Target, bacterial calpastatin: MSYDLERFVTAQNSQQTYEHALAELRAGRKTSHWMWFVFPQLAGLGRSAMARAYAISNLHEAQAYLEHPVLGPRLVTAAESVLTQRAHTAEQILGDIDALKLWSSMTLFAHADAGQTVFRSVLDAFFDGEEDPGTLERL

Starting nanobody, numbered sequentially along its chain: QLQLVESGGGLVQAGGSMRLSCAASGSISGKYMGWHRQAPGKQRELVAAIFRSLTFYDDSVKGRFTISRDNTKNTVYLQMNSLKVEDTAVYYCARAIAPKGDLRWYWGQGTQVTVSS

Structure prediction before any mutation:
Amino acid sequence: MSYDLERFVTAQNSQQTYEHALAELRAGRKTSHWMWFVFPQLAGLGRSAMARAYAISNLHEAQAYLEHPVLGPRLVTAAESVLTQRAHTAEQILGDIDALKLWSSMTLFAHADAGQTVFRSVLDAFFDGEEDPGTLERL
Amino acid sequence: QLQLVESGGGLVQAGGSMRLSCAASGSISGKYMGWHRQAPGKQRELVAAIFRSLTFYDDSVKGRFTISRDNTKNTVYLQMNSLKVEDTAVYYCARAIAPKGDLRWYWGQGTQVTVSS
Repeated sequence: MSYDLERFVTAQNSQQTYEHALAELRAGRKTSHWMWFVFPQLAGLGRSAMARAYAISNLHEAQAYLEHPVLGPRLVTAAESVLTQRAHTAEQILGDIDALKLWSSMTLFAHADAGQTVFRSVLDAFFDGEEDPGTLERL
Repeated sequence: QLQLVESGGGLVQAGGSMRLSCAASGSISGKYMGWHRQAPGKQRELVAAIFRSLTFYDDSVKGRFTISRDNTKNTVYLQMNSLKVEDTAVYYCARAIAPKGDLRWYWGQGTQVTVSS
């Protein structure tokens, strides 16, 4: 099966969405709508049309996402940008709903590439090192 | 071993309210705690969960149920309002621990909630 990873590139490039996301993260406050495209989560967690369209289908797609020459580095950079905001809670940066999406996303990608430590660092800094059980039971 | 003991279940009229309690034998501060339910002939399903200040609700209970905790009493609560017959189930308190992906569940014994019309 092939994955349509280009849907993420298209969404992130549209209206400079990725650059706006980084700026908002580095400022410590999300103010626009980009969570589905920048911190994708595993299928089955979200029910909206957007959540389903930008869901990662399985661990293999998450691995392919990280190997993608644009998406992998962008996700690492976005996670690093979150880590610049350790003085705030995930809820303060993102709001309650999107903090949950961050938790799910970092859990997924921590399993996709154990050698990339940034995702674990976000879990440690913002979620007490705990992984999202909803993601884990679906892997 | 962590032990979870539910209480507060019973019979309630449709439209009524009920509060379930889950006493833990150890600290629950900041930990993932949840309420699941299992209706006759159905699979156990997540109803609500709390992790730190973050709360999660199944769509079928959102706006009617509220999960909360009291860290000084090591107790998790489920406030159930506007109860419906379809809320009839055994309700289980749960703790999930998943450091580095090793997911483990700890379950209470369950408490019956019966909603009559």

All structures and binding outcomes here are computed predictions, not laboratory measurements.

## Round 1: F51R

Problem: What does F51R, a charge in place of a ring in CDR2, do to the starting design?

Solution: It is predicted to impair binding severely. Binder F51 packs against target W103, F127 and E130, whereas the arginine variant cannot be placed reliably. A charge probably suits this largely aromatic patch poorly. The starting design remains the running best.

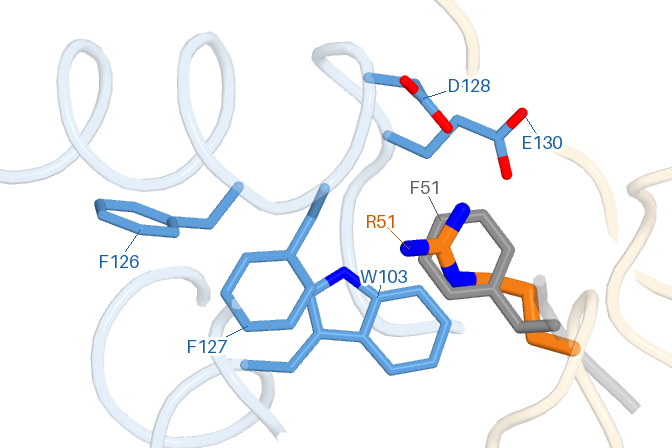
F51R near target W103, F127 and E130, with the old side chain gray, the new one orange and target residues blue. Dashes in these pictures mark polar contacts in a single prediction; the text follows the consensus of the predictions, so the two can differ.

## Round 2: F51L

Problem: How does F51L, which keeps the position hydrophobic, compare?

Solution: This variant is a much poorer predicted binder and has no dependable pose. Hydrophobicity alone seems insufficient beside target W103 and F127, so binder F51 stays.

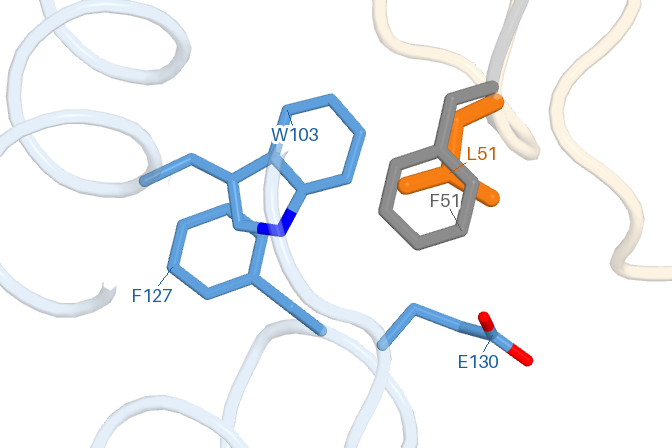
F51L beside target W103, F127 and E130.

## Round 3: F56Q

Problem: What follows when F56Q makes another CDR2 position polar?

Solution: Binding is predicted to improve, and F56Q enters the running best. Phenylalanine rests against target L100, which glutamine only grazes, and binder A98 loses its backbone hydrogen bond to target E130. These losses do not explain the gain.

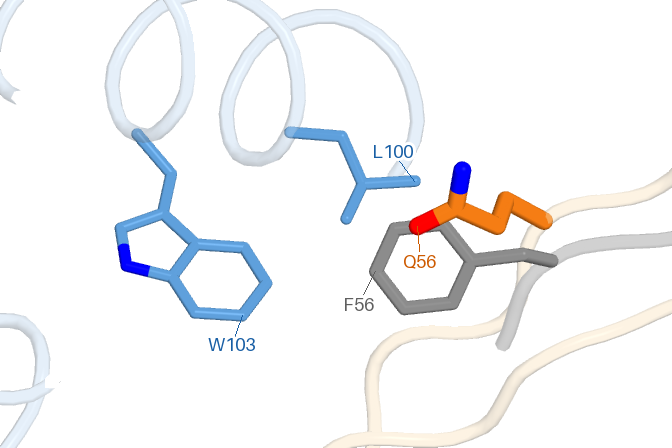
F56Q beside target L100 and W103.

## Round 4: L54Y

Problem: How does L54Y, adding a ring to CDR2, fare?

Solution: By the model, the variant is far less likely to bind. Binder L54 nestles among target E91, D96, A99 and L100, but with tyrosine no convincing complex emerges. The ring may be too bulky for this helical surface. Leucine stays.

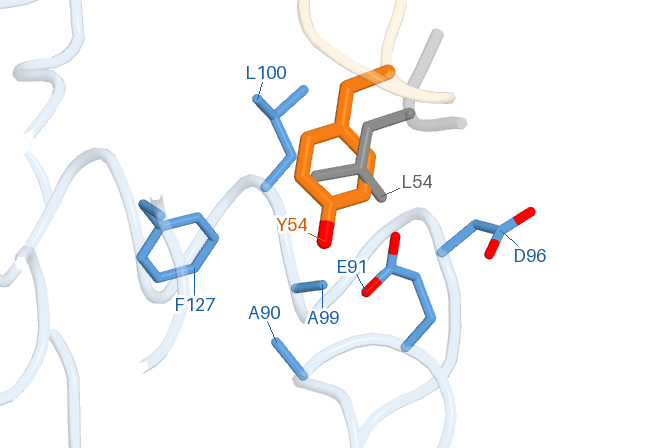
L54Y among target E91, D96, A99 and L100.

## Round 5: R52L

Problem: R52L removes a positive charge from CDR2. What is the effect?

Solution: The result is a much better predicted binder and becomes the running best. Arginine forms salt bridges with target E91 and D128 and a hydrogen bond to the target's F126 backbone. Leucine instead packs against target F127, and binder A98 regains its bond to target E130. Nonpolar packing may be worth more here than salt bridges, which must compete with water.

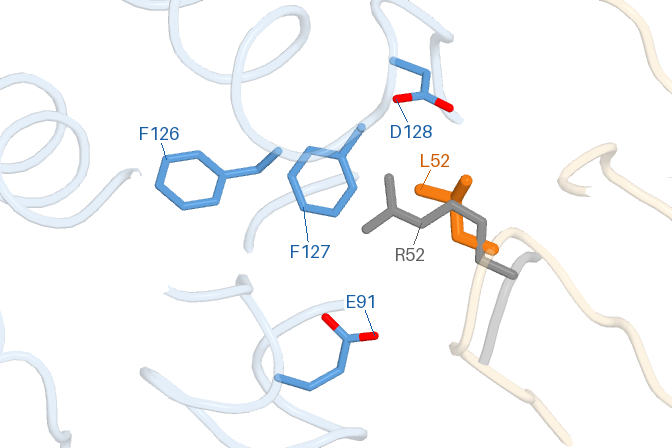
R52L with target E91, F126, F127 and D128.

## Round 6: D58Y/A98H

Problem: What does D58Y/A98H do, placing rings in both CDR2 and CDR3?

Solution: The pair is predicted to impair binding greatly and is dropped. In the running best, D58 forms a salt bridge with target R47, while A98 bonds to target E130 through its backbone and touches target E131. The variant's placement is uncertain, and neither substitution can be blamed alone.

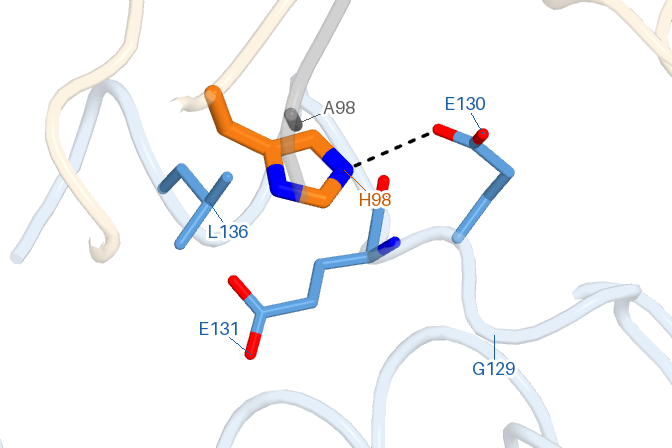
A98H near target E130, E131 and L136.

## Round 7: L54R

Problem: How does the long, flexible side chain of L54R suit CDR2?

Solution: The model makes this variant far less likely to bind. Leucine contacts target E91, A99, L100 and F127, while arginine yields no trustworthy pose. Despite the nearby acid, the site probably lacks room for so long a side chain. Leucine is retained.

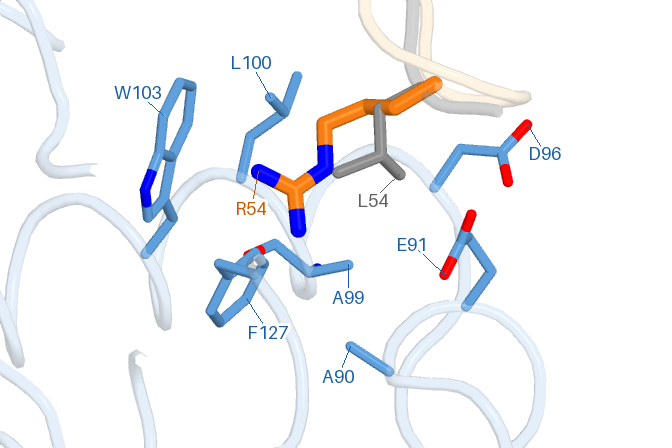
L54R laid onto the earlier design's pose, among target E91, A99, L100 and F127.

## Round 8: A98N

Problem: What happens when A98N puts an amide in CDR3?

Solution: It gives a poorer predicted binder, so alanine stays. Asparagine hydrogen-bonds to the backbone of target E131 and reaches target L136, but alanine's backbone bond to target E130 is gone. The larger side chain may shift how the loop sits.

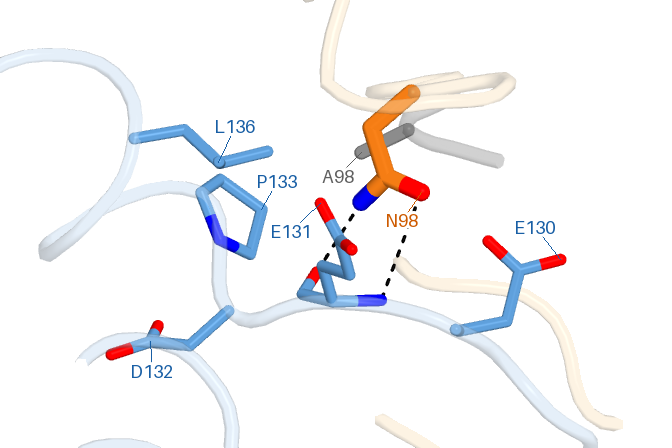
A98N beside target E130, E131 and L136.

## Round 9: S53K/L54Y

Problem: How do the neighboring CDR2 substitutions S53K/L54Y act together?

Solution: They are predicted to impair binding sharply and are not kept. Binder S53 hydrogen-bonds to target E91 next to the packed leucine, but the variant has no clear binding mode. L54Y alone does similar harm in round 4, so the lysine's share is unknown.

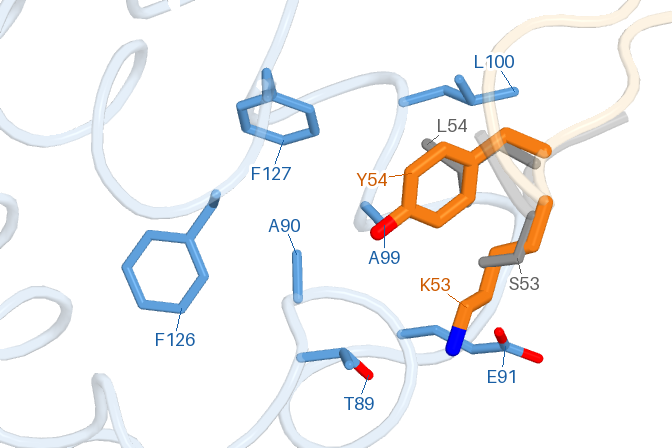
S53K/L54Y near target E91, A99, L100 and F127.

## Round 10: P99R/K100R

Problem: What comes of P99R/K100R, which sets two arginines in CDR3?

Solution: The variant is more likely to bind, by the model, and becomes the running best. Binder R99 packs against target E130, which proline only brushes. Where lysine skims target R120 and E131, binder R100 packs against the former, despite their like charges, and makes a backbone hydrogen bond to the latter. Binder W105 gains packing and a hydrogen bond with target E137, while binder L54 loses target F127. The credit belongs to the pair.

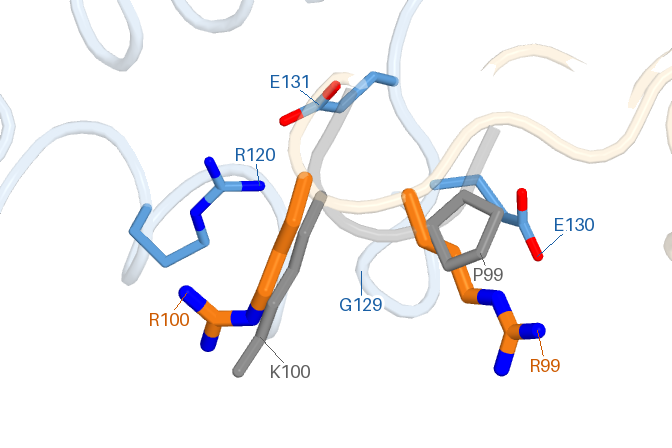
P99R/K100R with target R120, E130 and E131.

## Round 11: F51D/L54W

Problem: F51D/L54W brings an acid and a large ring into CDR2. How does it compare?

Solution: It is a far poorer predicted binder and is set aside. No reliable complex remains to inspect. Binder F51 gives up the ring that meets target W103 and F127, and tryptophan may crowd target A99 and L100. Either change could be responsible.

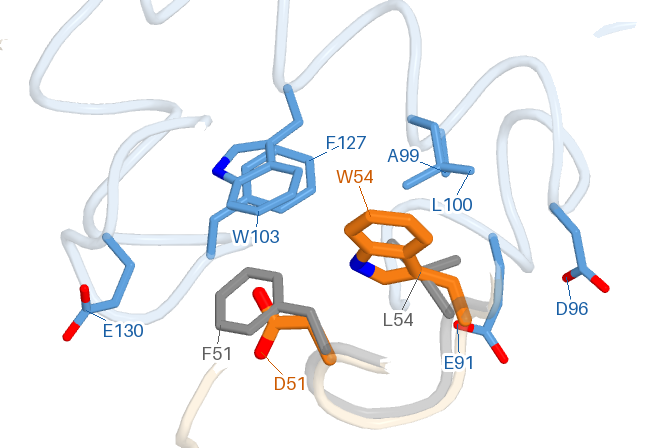
F51D/L54W laid onto the earlier design's pose, near target A99, L100, W103 and F127.

## Round 12: S53K/L103Y

Problem: What is the effect of S53K/L103Y, spanning CDR2 and CDR3?

Solution: These substitutions are predicted to impair binding, and neither carries forward. Lysine hardly reaches target E91, losing serine's hydrogen bond. Binder L103 contacts target P133, L136 and E137, of which tyrosine keeps only L136. Binder G101 also loses its backbone bond to target E131, and binder W105 its hold on target E137. Both sites plausibly contribute.

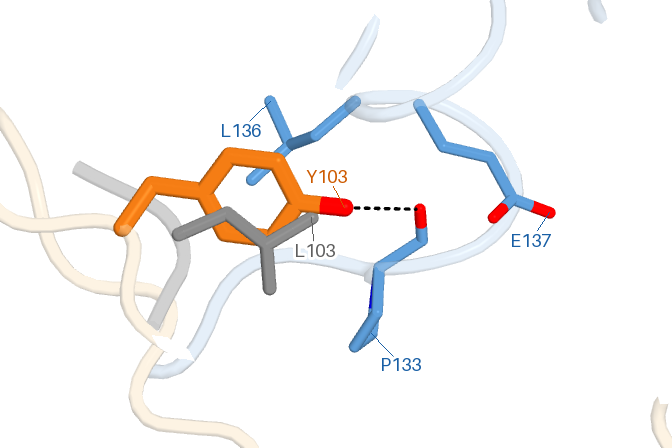
L103Y beside target P133, L136 and E137.

## Round 13: Y32L/R99M

Problem: How does Y32L/R99M, making CDR1 and CDR3 less polar, fare?

Solution: Binding becomes much less likely, by the model, and the running best stands. Binder Y32 lies against target W103 and P133, and binder R99 against target E130, but the variant cannot be positioned with confidence. Losing the ring may matter, though that change is not isolated.

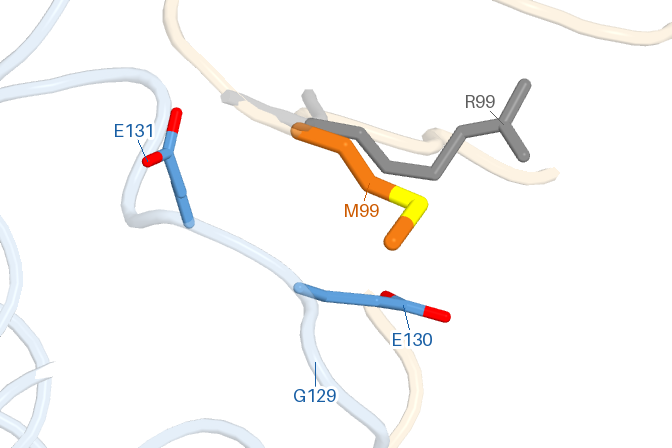
R99M near target G129, E130 and E131.

## Round 14: L54F

Problem: What does L54F, a ring without a hydroxyl, do in CDR2?

Solution: It is predicted to impair binding heavily, so leucine remains. Phenylalanine still meets target E91, A99 and L100, trading target D96 for F127. That exchange hardly explains so large a drop, but the pattern at this position suggests a limit on size or shape.

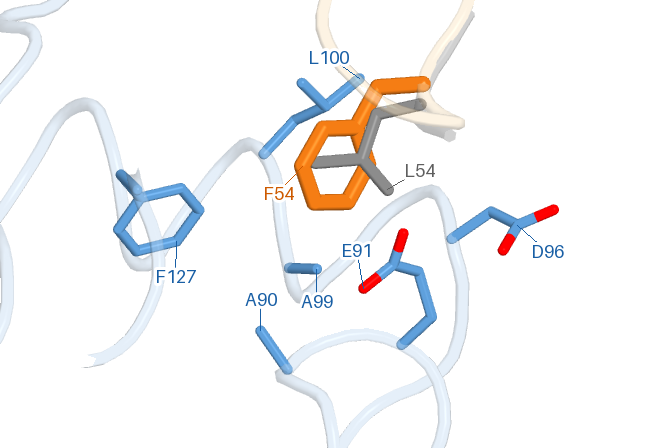
L54F among target E91, D96, A99, L100 and F127.

## Round 15: A98Y

Problem: How does the design respond to A98Y, a large aromatic in CDR3?

Solution: A much poorer predicted binder results, and alanine is kept. Tyrosine holds target E131 and adds target L136, while binder K31 gains a salt bridge with target E130. However, backbone bonds from binder position 98 to target E130 and from binder G101 to target E131 disappear, and binder L54 loses target A99. The bulk probably displaces the loop.

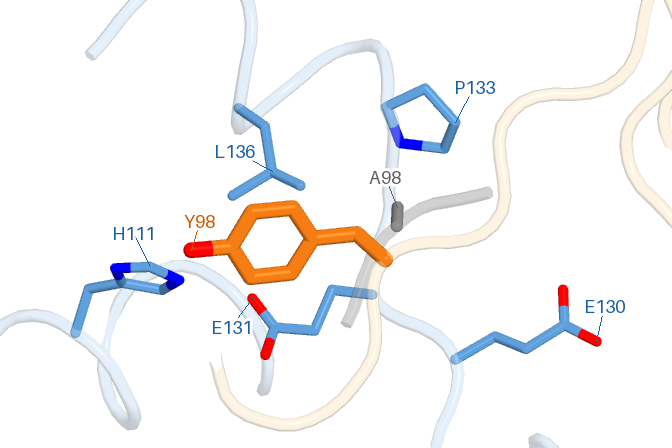
A98Y near target E130, E131 and L136.

## Round 16: F51L

Problem: What does F51L do in the CDR2 of the current running best?

Solution: The model again finds binding far less likely, and phenylalanine stays. This time leucine touches the same target residues, W103, F127 and E130, although binder A98 loses its backbone bond to target E130. A flat ring may fill this patch in a way that a branched chain cannot.

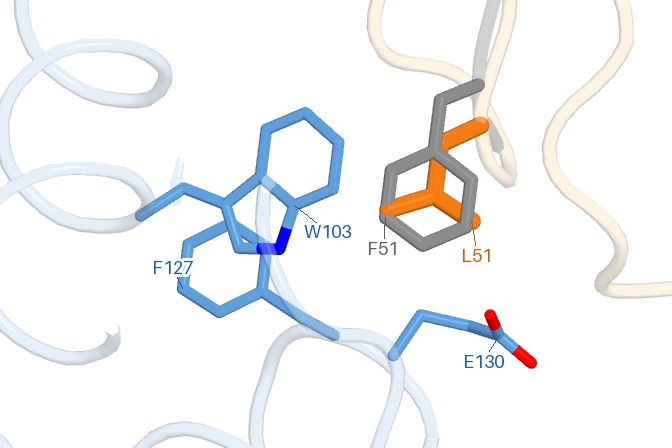
F51L with target W103, F127 and E130.

## Round 17: A98S/W105F

Problem: How do two conservative CDR3 substitutions, A98S/W105F, compare?

Solution: Together they make a poorer predicted binder and are not adopted. Serine bonds to the backbone of target E131 but lacks alanine's bond to target E130. Phenylalanine still touches target E137, yet loses tryptophan's hydrogen bond to it and the packing against target P133. Either substitution could account for the decline.

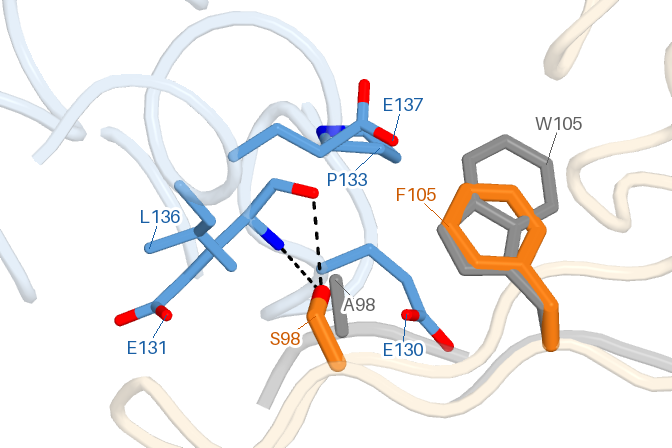
A98S/W105F near target E130, E131, P133 and E137.

## Round 18: R100A

Problem: What happens when R100A trims a CDR3 side chain to a methyl group?

Solution: Predicted binding is about unchanged, and the running best keeps arginine. Alanine has only faint contact with target R120 and E131. Relief of repulsion from target R120 may offset the lost packing and backbone hydrogen bond.

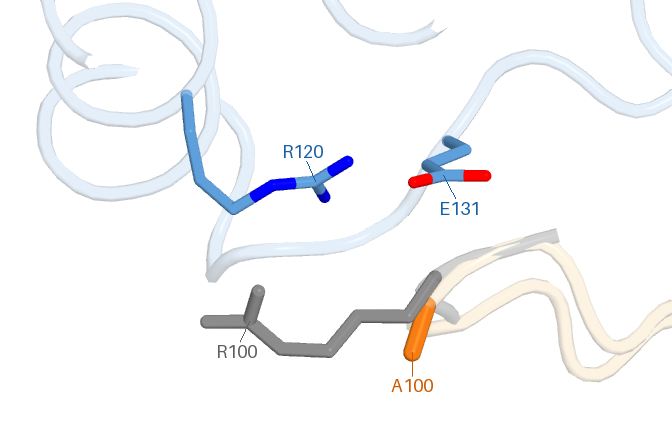
R100A beside target R120 and E131.

## What this target wants

The overall best, R52L/F56Q/P99R/K100R, is a far better predicted binder than the start and has a confidently modelled interface: QLQLVESGGGLVQAGGSMRLSCAASGSISGKYMGWHRQAPGKQRELVAAIFLSLTQYDDSVKGRFTISRDNTKNTVYLQMNSLKVEDTAVYYCARAIARRGDLRWYWGQGTQVTVSS

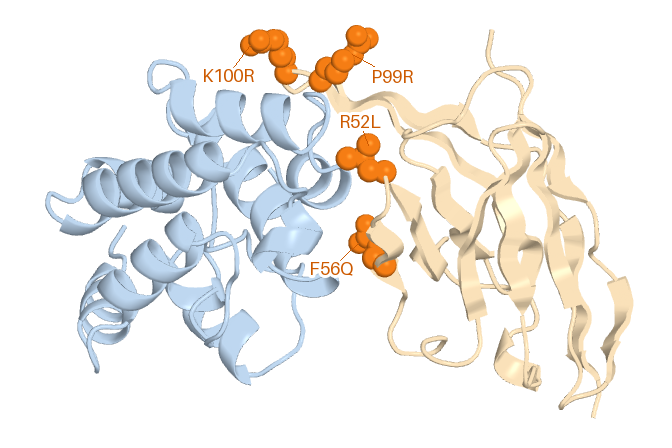
The final complex, with the target pale blue, the binder pale orange and side chains that differ from the start as orange spheres.

In CDR2, the predictions favor aromatic F51 against target W103 and F127, leucine at 52 beside target F127, and leucine at 54 against target A99 and L100. Glutamine is preferred to phenylalanine at binder position 56. Binder S53 and D58 supply polar links to target E91 and R47, and CDR1's Y32 covers target W103 and P133, though none of these three is varied alone.

In CDR3, they favor a small alanine at 98, with the loop's backbone bonding to target E130 and E131. Binder L103 and W105 cover the target helix around P133 and E137, with support only from paired substitutions. The binder's arginines at 99 and 100 help as a pair, but alanine serves about as well at 100.

The predictions argue against removing the binder's ring at 51, enlarging its side chains at 54 or 98, or keeping arginine at 52 merely for its salt bridges.